Engineer: The target is the tetrapyrrole biosynthesis uroporphyrinogen III synthase domain-containing protein from unclassified Sphingomonas, and the binder is a 64-residue minibinder.
Target sequence: MTRPIAVLRPEPGNSATADRIAKAGFIALRVPIFTISAVPWAPPPATDFDALLLTSANAVRQAGPALHTFSSLPLVTVGRGTADAAEAAGLTPQIVGSSDGREALALAKGRGWHRLVRLTGRAHIHLPGVTEIVVYTSDPLHPAEDQLRALADSIVLLHSPRAARHFAGLIAGAHIARRSIRLAALSQAVADAAGGGWQRVSVAPLPSDPALLETAMTLAIDR
Starting binder sequence: DDEDYSAAELRALRERLRELKRLYREANGDKFDEDDFIEFAEALLSEEQRAIFEAYLDGRYEEV

Predicted structure:
């Protein structure tokens, strides 16, 4: 008899992790506790800039129609996921960086593009000299009490200290005993943030989704 | 306790973040996404370094 494994992260990570659980032959419970929400914004004139920079696929998904104000600008993205999202929205990257925003910025400057506009999340890594516009945020979500009650006797995946703290608060508010839940934590810091009182807490030996899932599967099989 | 972060603490965080970016890239290749990196970093930073990083991410601190 195996316990279900619960996924708390927002989309698209929720679906990606749930699919991995299902492919391994386990039951996934999908109970996101954060949601990615659009932040209202107004585009400055595209003529103020030499290039558009995107460092997260969430920016593409959340920017709305105003994203196309910048369709005449050269596009620089970081990572294939952001590039793929941009292409699905009708924007073709001229540069796809393989590292981070600082590398992408340096590549853009090497092309002579010095006046960059970047669409980004409220919490973000700041790039000096770039006009940064917040177009999305990650907000806590409060699932229905019956969704939270389904987590009794489950294994819960925790990917961050923020998620661990929010989850612990949700469980307290739903009157669910911590002793009814097992945790698989991405790291010791994540486990520490959840606090005590859980039936079991196991920490992944590596901070990766595959290692976290393997840790959770061991907990799900154990009596 | 209302403590300023020292230049040495900021330097140490910057060095640690550079290391974490390298590790993240090795694991993910060209699949870098800033939101995913931030989550990865927060799971691996010490409590003290995470507090600095989160203040920086929220705009309460200008540079790391």
């Amino acid at each position: 008899m195996t316990r279900p494994i619960a996924v708390l992260r927002p989309e698209p990570g929720n679906s990606a992790t749930a699919d991995r659980i299902a492919k391994a032959g386990f039951i996934a419970l999908r109970v996101p506790i954060f949601t990615i929400s659009a932040v209202p914004w107004a585009p400055p004139p595209a003529t103020d800039f030499d290039a558009l920079l995107l460092t997260s696929a969430n920016a593409v998904r959340q920017a709305g129609p105003a994203l196309h104000t910048f369709s005449s600008l050269p596009l620089v993205t970081v990572g294939r996921g952001t590039a793929d999202a941009a292409e699905a929205a009708g924007l073709t990257p001229q540069i796809v960086g393989s590292s981070d925003g600082r590398e992408a910025l340096a590549l853009a400057k090497g092309r002579g593009w010095h006046r960059l506009v970047r669409l980004t999340g409220r919490a973000h890594i700041h790039l000096p000299g770039v006009t940064e516009i917040v177009v999305y945020t990650s907000d806590p979500l409060h699932p229905a009490e019956d969704q939270l009650r389904a987590l009794a006797d489950s294994i819960v995946l925790l990917h961050s200290p923020r998620a661990a703290r929010h989850f612990a608060g949700l469980i307290a508010g739903a009157h669910i005993a911590r002793r009814s839940i097992r945790l698989a934590a991405l790291s010791q810091a994540v486990a520490d943030a959840a606090g005590g009182g859980w039936q079991r807490v196991s920490v992944a030996p590596l901070p990766s989704d595959p290692a976290l899932l393997e840790t959770a599967m061991t907990l799900a099989i154990d009596r | 306790d209302d403590e300023d972060y020292s230049a040495a603490e900021l330097r140490a965080l910057r060095e640690r973040l550079r290391e974490l970016k390298r590790l993240y890239r090795e694991a993910n290749g060209d699949k870098f996404d800033e939101d995913d990196f931030i989550e990865f970093a927060e799971a691996l930073l010490s409590e003290e370094q995470r507090a600095i990083f989160e203040a920086y991410l929220d705009g309460r601190y200008e540079e790391v």
How does the starting design sit?

Analyst: Everything here, structures and binding effects alike, is computed rather than measured in a laboratory. In the model, three binder helices and their loops cover one face of the target. On helix 1, Lys21 forms a salt bridge with target Asp100, and Arg25 contacts target Ser99. In the loop that follows, Phe32 rests on target Val78, Ser99 and Asp100, while Asp33 meets target Ser56 and the backbone of target Ala57.

Helix 2 carries much of the polar pairing: Glu34 with target Arg118, Asp35 with target Ser56, Asn58 and Tyr136, and Glu39 with target Arg9. Its Phe37 and Ile38 lie against target Ile125, and Phe40 and Leu44 against target Pro207. On helix 3, Tyr56 and Leu57 cover target residues 123 to 126. This design is the first reference.

Engineer: Take F37L on helix 2, L57E on helix 3 and E63P near the C-terminus. Would this variant be a gain or a loss for binding?

Analyst: A loss, by the prediction, so the reference stays. Leu57 packs on target Ala123, His124 and Ile125 and shares a backbone hydrogen bond with His124; Glu57 only grazes Ala123 and His124. Leu37 still touches Ile125, and residue 63 has little contact either way. The likely problem is a charged side chain replacing a greasy one at position 57, though the mutations aren't separated.

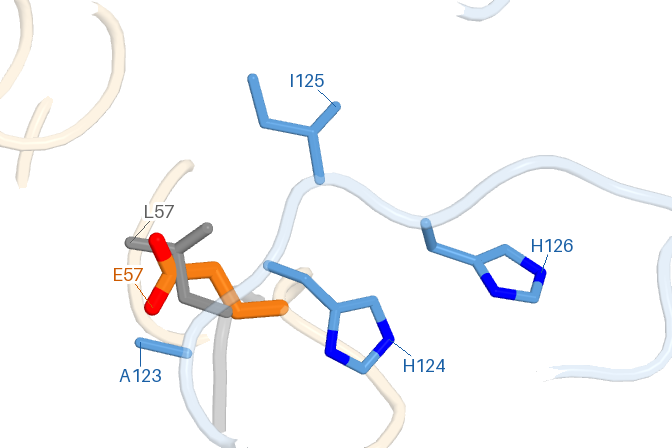
L57E beside target Ala123, His124, Ile125 and His126, with the old side chain gray, the new one orange and the target blue. Only one of the repeated predictions is pictured each time, with dashes for its possible hydrogen bonds; the discussion ignores those that don't recur across predictions.

Engineer: Next, D33F in the loop and L57T on helix 3. Does this variant leave binding unchanged?

Analyst: No, predicted binding goes down, and by a lot. The reference is kept. Asp33 gives up Ser56 and its hydrogen bond to the backbone of Ala57, and Phe33 lands on target Pro12 and Gly81 instead. Thr57 keeps the backbone bond with His124 but no longer packs on Ala123 or Ile125. Phenylalanine can't replace the polar contacts of aspartate, which may explain part of the drop; the share due to L57T is unknown.

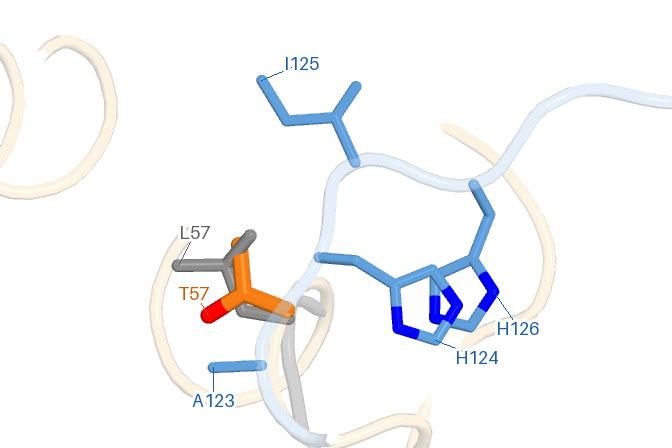
L57T beside target Ala123, His124, Ile125 and His126.

Engineer: Now D58Y on helix 3 with Y61F in the loop after it. Would that be an affinity-maturing change?

Analyst: Yes, it is predicted to mature affinity, and this variant becomes the reference. Asp58 merely brushes target Ala123, whereas Tyr58 packs on both Arg122 and Ala123. Phe61 adds only a glancing touch on target His126. The larger aromatic surface at position 58 is the probable source of the gain, but the two mutations arrive together.

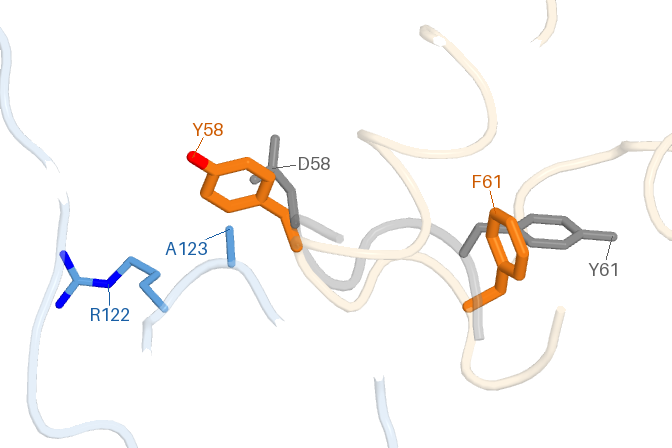
D58Y and Y61F, with target Arg122 and Ala123.

Engineer: On that new reference, try F37L, L44A and L45I, all around helix 2. Does the variant tighten or loosen the modelled complex?

Analyst: It loosens the complex greatly, so it is dropped. Leu44 packs on target Pro207; Ala44 has no steady contact. Leu37 still reaches Ile125, and Ile45 loses a faint touch on target Ala189. Elsewhere, Arg50 leaves target Pro161 and Leu57 leaves Ile125. Alanine is probably too small to fill the space at position 44.

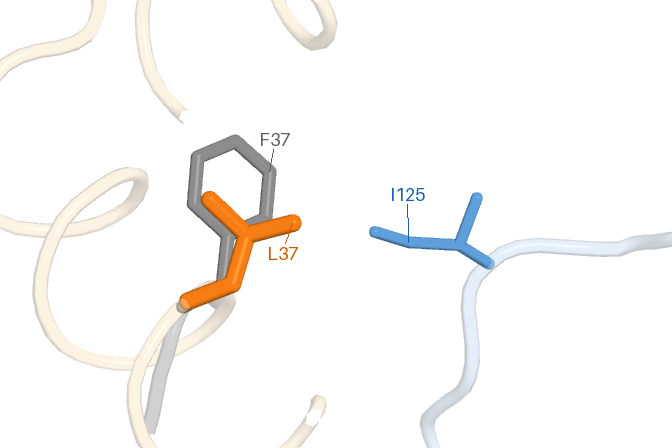
F37L beside target Ile125.

Engineer: What is the net effect when the reference is altered by D33N, I38L and L44F?

Analyst: A net loss in predicted binding, and the reference stands. Phe44 actually packs more widely than Leu44, on target Leu186, Ser187 and Pro207, and Leu38 keeps Ile125. But Asn33 has no steady contact where Asp33 held Ser56 and Ala57. Nearby, the backbone bonds from Asp30 to target Arg80 and from Glu34 to target Thr55 also go. The added ring contact seemingly doesn't repay what the loop side loses.

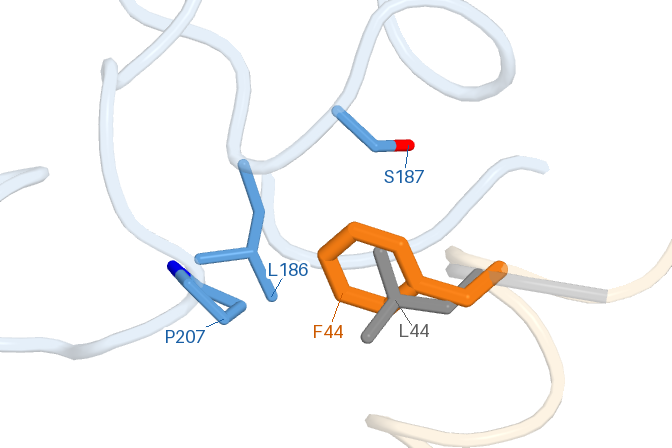
L44F beside target Leu186, Ser187 and Pro207.

Engineer: E34K at the start of helix 2, with L57N on helix 3: would that be a gain or a loss?

Analyst: A loss, and a large one in the prediction; the reference is unchanged. In the reference, Glu34 forms a salt bridge with target Arg118 and also meets Thr55 and Ile125. The model finds no reliable placement for this variant, so its new contacts can't be read. Lysine would bring positive charge towards Arg118, a plausible reason for trouble, while L57N may contribute too.

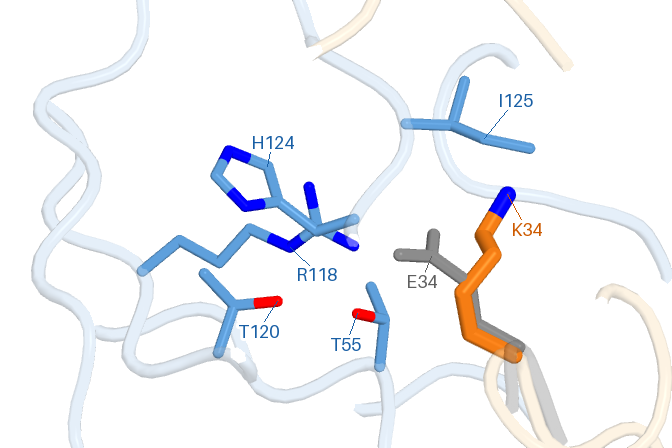
E34K beside target Thr55, Arg118, Thr120, His124 and Ile125.

Engineer: With R50M and L57F, both on helix 3, does binding stay unchanged?

Analyst: No, it is expected to go down sharply, and the variant is set aside. Met50 loses Arg50's packing on target Pro161. Phe57 no longer packs on Ala123, His124 or Ile125, and its backbone bond moves from His124 to His126. Neighbouring Tyr56 loses its packing on Ile125. So the ring at position 57 is greasy but bulkier than leucine, and probably fits this patch poorly.

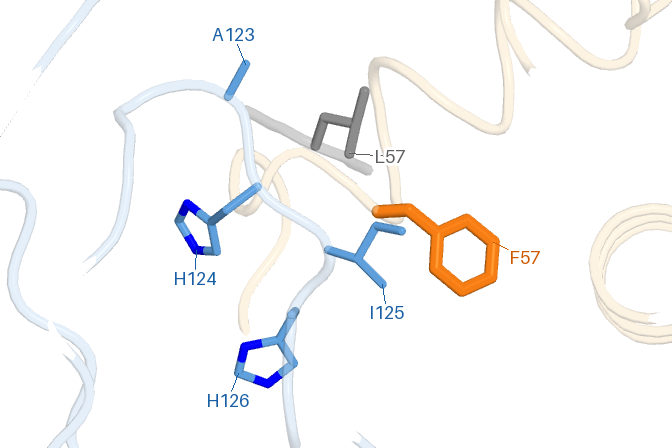
L57F beside target Ala123, His124, Ile125 and His126.

Engineer: Would A43L on helix 2, together with Y58T and F61D, be considered affinity-maturing?

Analyst: No, it is predicted to erode affinity badly. The reference keeps Ala43, Tyr58 and Phe61. Leu43 gains packing on target Leu186 and Ser187 and retains its backbone bond to Ser187. Thr58, however, only skims Arg122, and Asp61 touches nothing steadily. Asp33 also loses its contacts with Ser56. Threonine is likely too small to cover what Tyr58 covers.

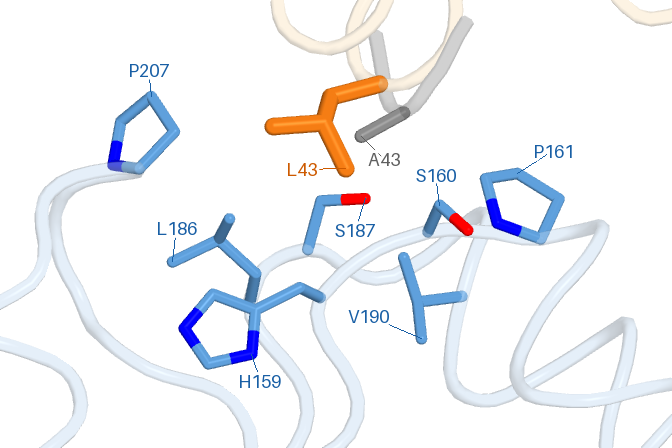
A43L beside target His159, Ser160, Pro161, Leu186, Ser187, Val190 and Pro207.

Engineer: R25L on helix 1, E34H on helix 2 and Y56T on helix 3: does this tighten or loosen the complex in the model?

Analyst: It loosens it greatly, so nothing is carried forward. His34 keeps many contacts, with a hydrogen bond to Arg118 in place of the salt bridge. Leu25 still packs on Ser99 but loses the hydrogen bond that Arg25 makes to the backbone of target Ser98. The starkest change is at position 56, where Tyr56 holds Ile125 and His126 and Thr56 holds neither. Losing that aromatic surface is a reasonable suspect, not a proven one.

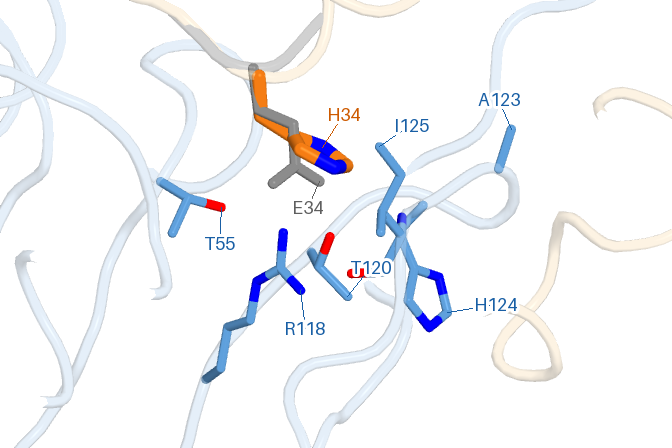
E34H beside target Thr55, Arg118, Thr120, Ala123, His124 and Ile125.

Engineer: What is the net effect of A27S on helix 1 plus E34D on helix 2?

Analyst: No real net effect is predicted, and the reference is retained. Asp34 keeps the salt bridge with Arg118 and the backbone bond with Thr55. It gains a further hydrogen bond to Thr55 but gives up Ile125. Neither Ala27 nor Ser27 makes steady contact. The preserved negative charge at position 34 probably explains why so little changes.

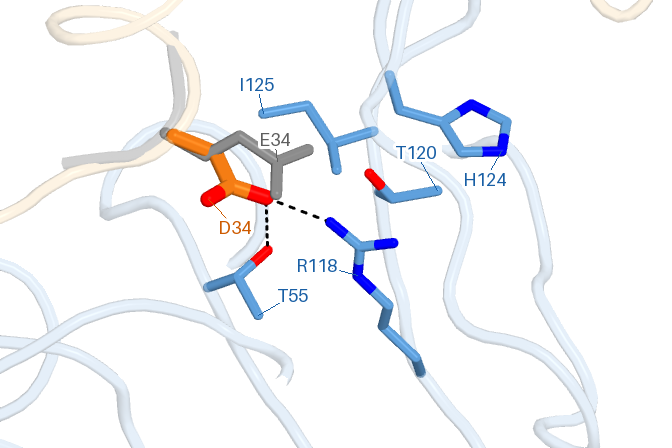
E34D beside target Thr55, Arg118, Thr120, His124 and Ile125.

Engineer: D35E and A43G, both on helix 2: a gain or a loss?

Analyst: A loss, according to the model, and the reference holds. Asp35 bonds with Ser56, Asn58 and Tyr136 and packs on Tyr136; Glu35 keeps only the hydrogen bond to Tyr136. Gly43 still makes the backbone bond to Ser187. The charge at position 35 is the same, so the longer side chain may simply fit less well there, though A43G could share the blame.

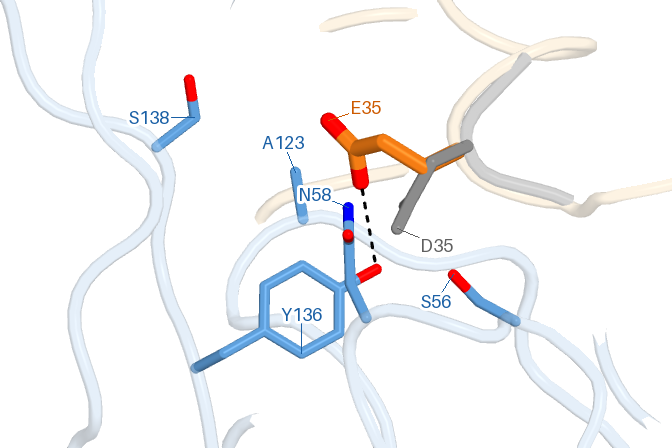
D35E beside target Ser56, Asn58, Ala123, Tyr136 and Ser138.

Engineer: Does combining E34R, Y56F and L57V leave binding unchanged?

Analyst: No, predicted binding falls steeply, and the reference remains. No dependable pose emerges, so there are no new contacts to interpret. What is at stake is Glu34's salt bridge with Arg118, Tyr56's hydrogen bonding to His126 and Leu57's packing on residues 123 to 125. Arginine facing Arg118 would set like charges against each other, a likely but unisolated cause.

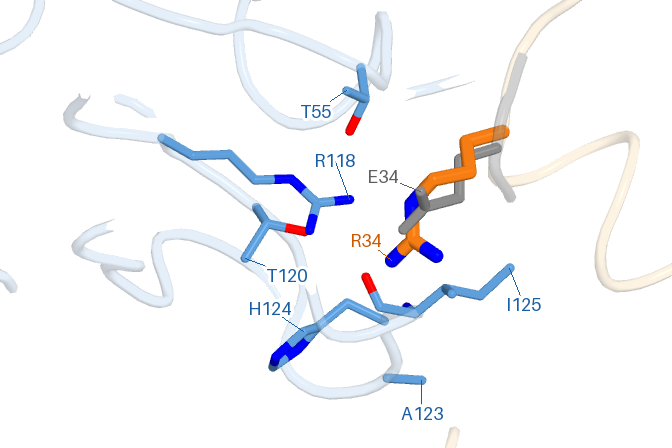
E34R beside target Thr55, Arg118, Thr120, Ala123, His124 and Ile125.

Engineer: Would A27Q, E39H and L44R together mature affinity?

Analyst: No, they are predicted to erode it heavily, so the variant is rejected. Arg44 does pack on Pro207 and hydrogen-bonds to its backbone, and Gln27 grazes Pro207 and Ser208. But His39 loses both the salt bridge with Arg9 and the packing on target His159, and Phe40 comes away from Pro207. The missing negative charge opposite Arg9 is one probable factor.

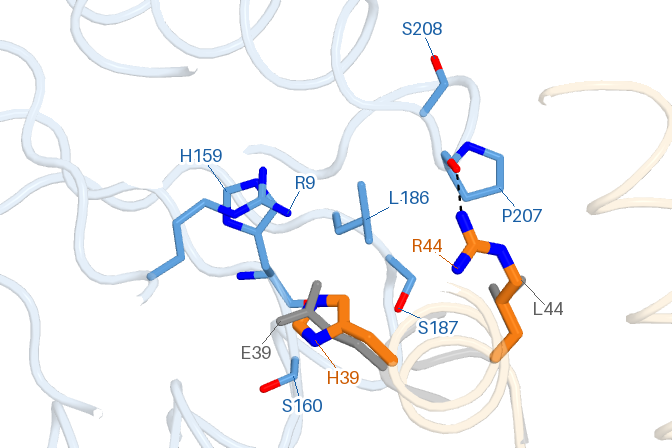
L44R and E39H, with target Arg9, His159, Ser160, Leu186, Ser187, Pro207 and Ser208.

Engineer: F32L in the loop, E34D on helix 2 and L45Y just beyond it: tighter or looser?

Analyst: Much looser in the prediction, and the reference stays put. The model can't place this variant credibly, so the contacts don't explain the result. In the reference, Phe32 packs on Val78, Ser99 and Asp100, and leucine would lack its aromatic ring. E34D was nearly neutral alongside A27S, which shifts suspicion towards F32L or L45Y without settling it.

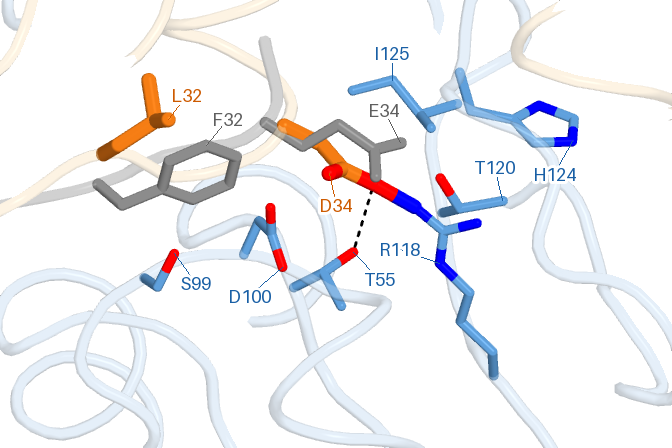
E34D and F32L, with target Thr55, Ser99, Asp100, Arg118, Thr120, His124 and Ile125.

Engineer: What is the net effect of E39Y and A43K on helix 2?

Analyst: A large net loss in predicted binding; the reference is kept. Again the modelled placement is too uncertain to read. Glu39 normally pairs with Arg9, and Ala43 makes a backbone bond to Ser187. Tyrosine has no negative charge to offer Arg9, which may matter here, but A43K can't be ruled out.

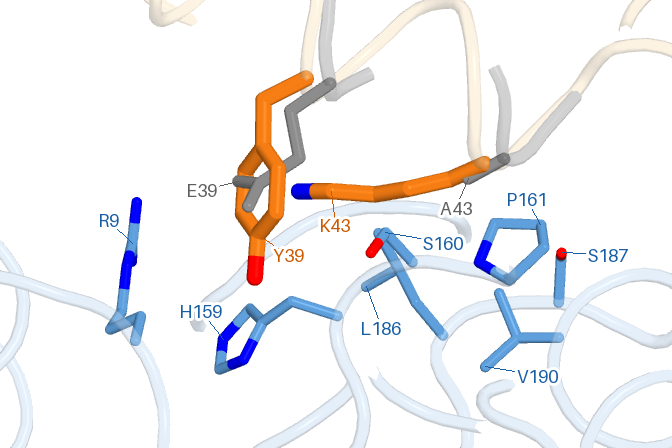
A43K and E39Y, with target Arg9, His159, Ser160, Pro161, Leu186, Ser187 and Val190.

Engineer: A27L on helix 1, F32Y in the loop and E62T near the C-terminus: gain or loss?

Analyst: A gain, by the prediction, and this variant becomes the reference. Leu27 packs on Pro207, where Ala27 has no steady contact. Tyr32 keeps Phe32's contacts with Val78, Ser99 and Asp100, and Thr62 packs on His126, which Glu62 only brushes. Some polar contacts with Ser56 disappear, from Asp33 and Asp35. The new nonpolar contact at position 27 may help outweigh them, but no single mutation can be credited.

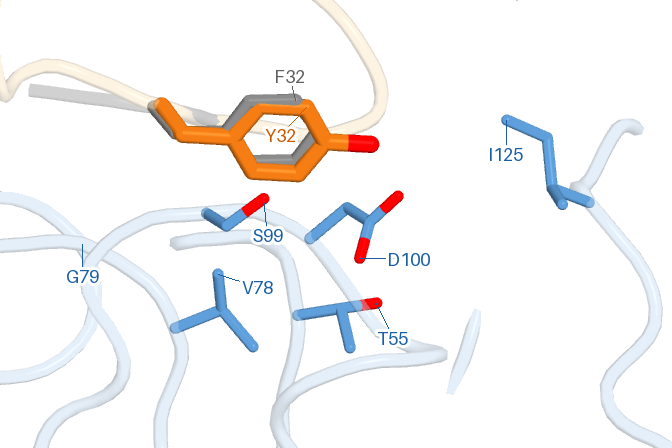
F32Y beside target Thr55, Val78, Gly79, Ser99, Asp100 and Ile125.

Engineer: On this reference, does E34R with L57T leave binding unchanged?

Analyst: No, it is predicted to go down by a wide margin, and the reference survives. Arg34 finds new hydrogen bonds, to Thr120, Tyr136 and the backbone of Ala123, yet sits near Arg118 with the same charge. Thr57 keeps Ala123 and His124 but loses Ile125, and Tyr32 lets go of Ser99 and Asp100. Charge repulsion at position 34 plausibly outweighs the added bonds.

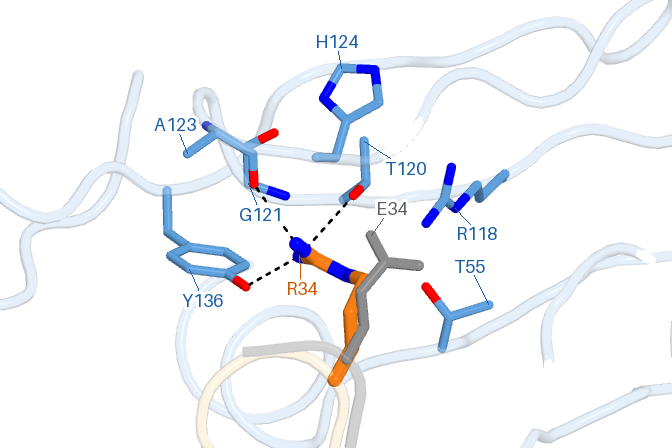
E34R beside target Thr55, Arg118, Thr120, Gly121, Ala123, His124 and Tyr136.

Engineer: Which design is best overall?

Analyst: The one carrying A27L, F32Y, D58Y, Y61F and E62T, predicted to bind far better than the start.
Final binder sequence: DDEDYSAAELRALRERLRELKRLYRELNGDKYDEDDFIEFAEALLSEEQRAIFEAYLYGRFTEV

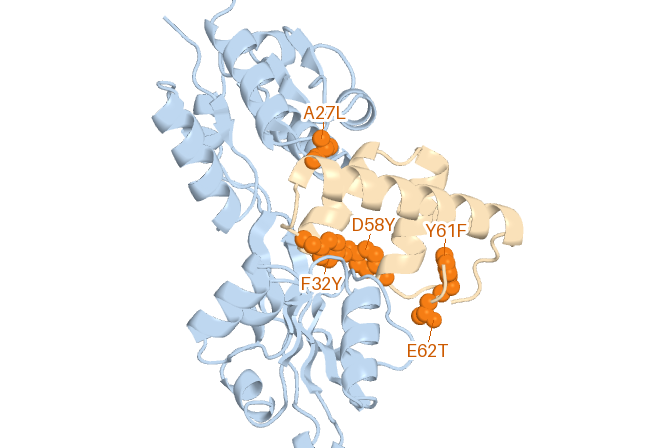
The whole final complex, with the target pale blue, the binder pale orange and the side chains that differ from the start as orange spheres.

Engineer: So what does this target want from a binder?

Analyst: The predictions favor negative charge at position 34, facing Arg118. Glutamate or aspartate serves, while lysine, arginine and histidine appear only in losing variants. They also favor glutamate at 39, opposite Arg9, and aspartate at 33 and 35, near Ser56 and its neighbours.

Position 57 favors leucine against residues 123 to 125: glutamate, asparagine, threonine, valine and phenylalanine all come with losses, though never tested alone. Position 44 also favors leucine. Alanine leaves Pro207 bare, and phenylalanine and arginine touch it without rescuing their variants.

Aromatic side chains suit positions 32, 56 and 58, with tyrosine present at all three in the best design. Leucine at 27 and threonine at 62 add contacts, but their separate worth is unknown. Ala43 is best left alone on this evidence, since leucine, glycine and lysine there all accompany losses.

What to avoid, then, is positive charge near Arg118, loss of the acids facing Arg9 and Ser56, and small or polar replacements at Leu57. A new contact isn't enough by itself: several losing variants gain one while giving up others.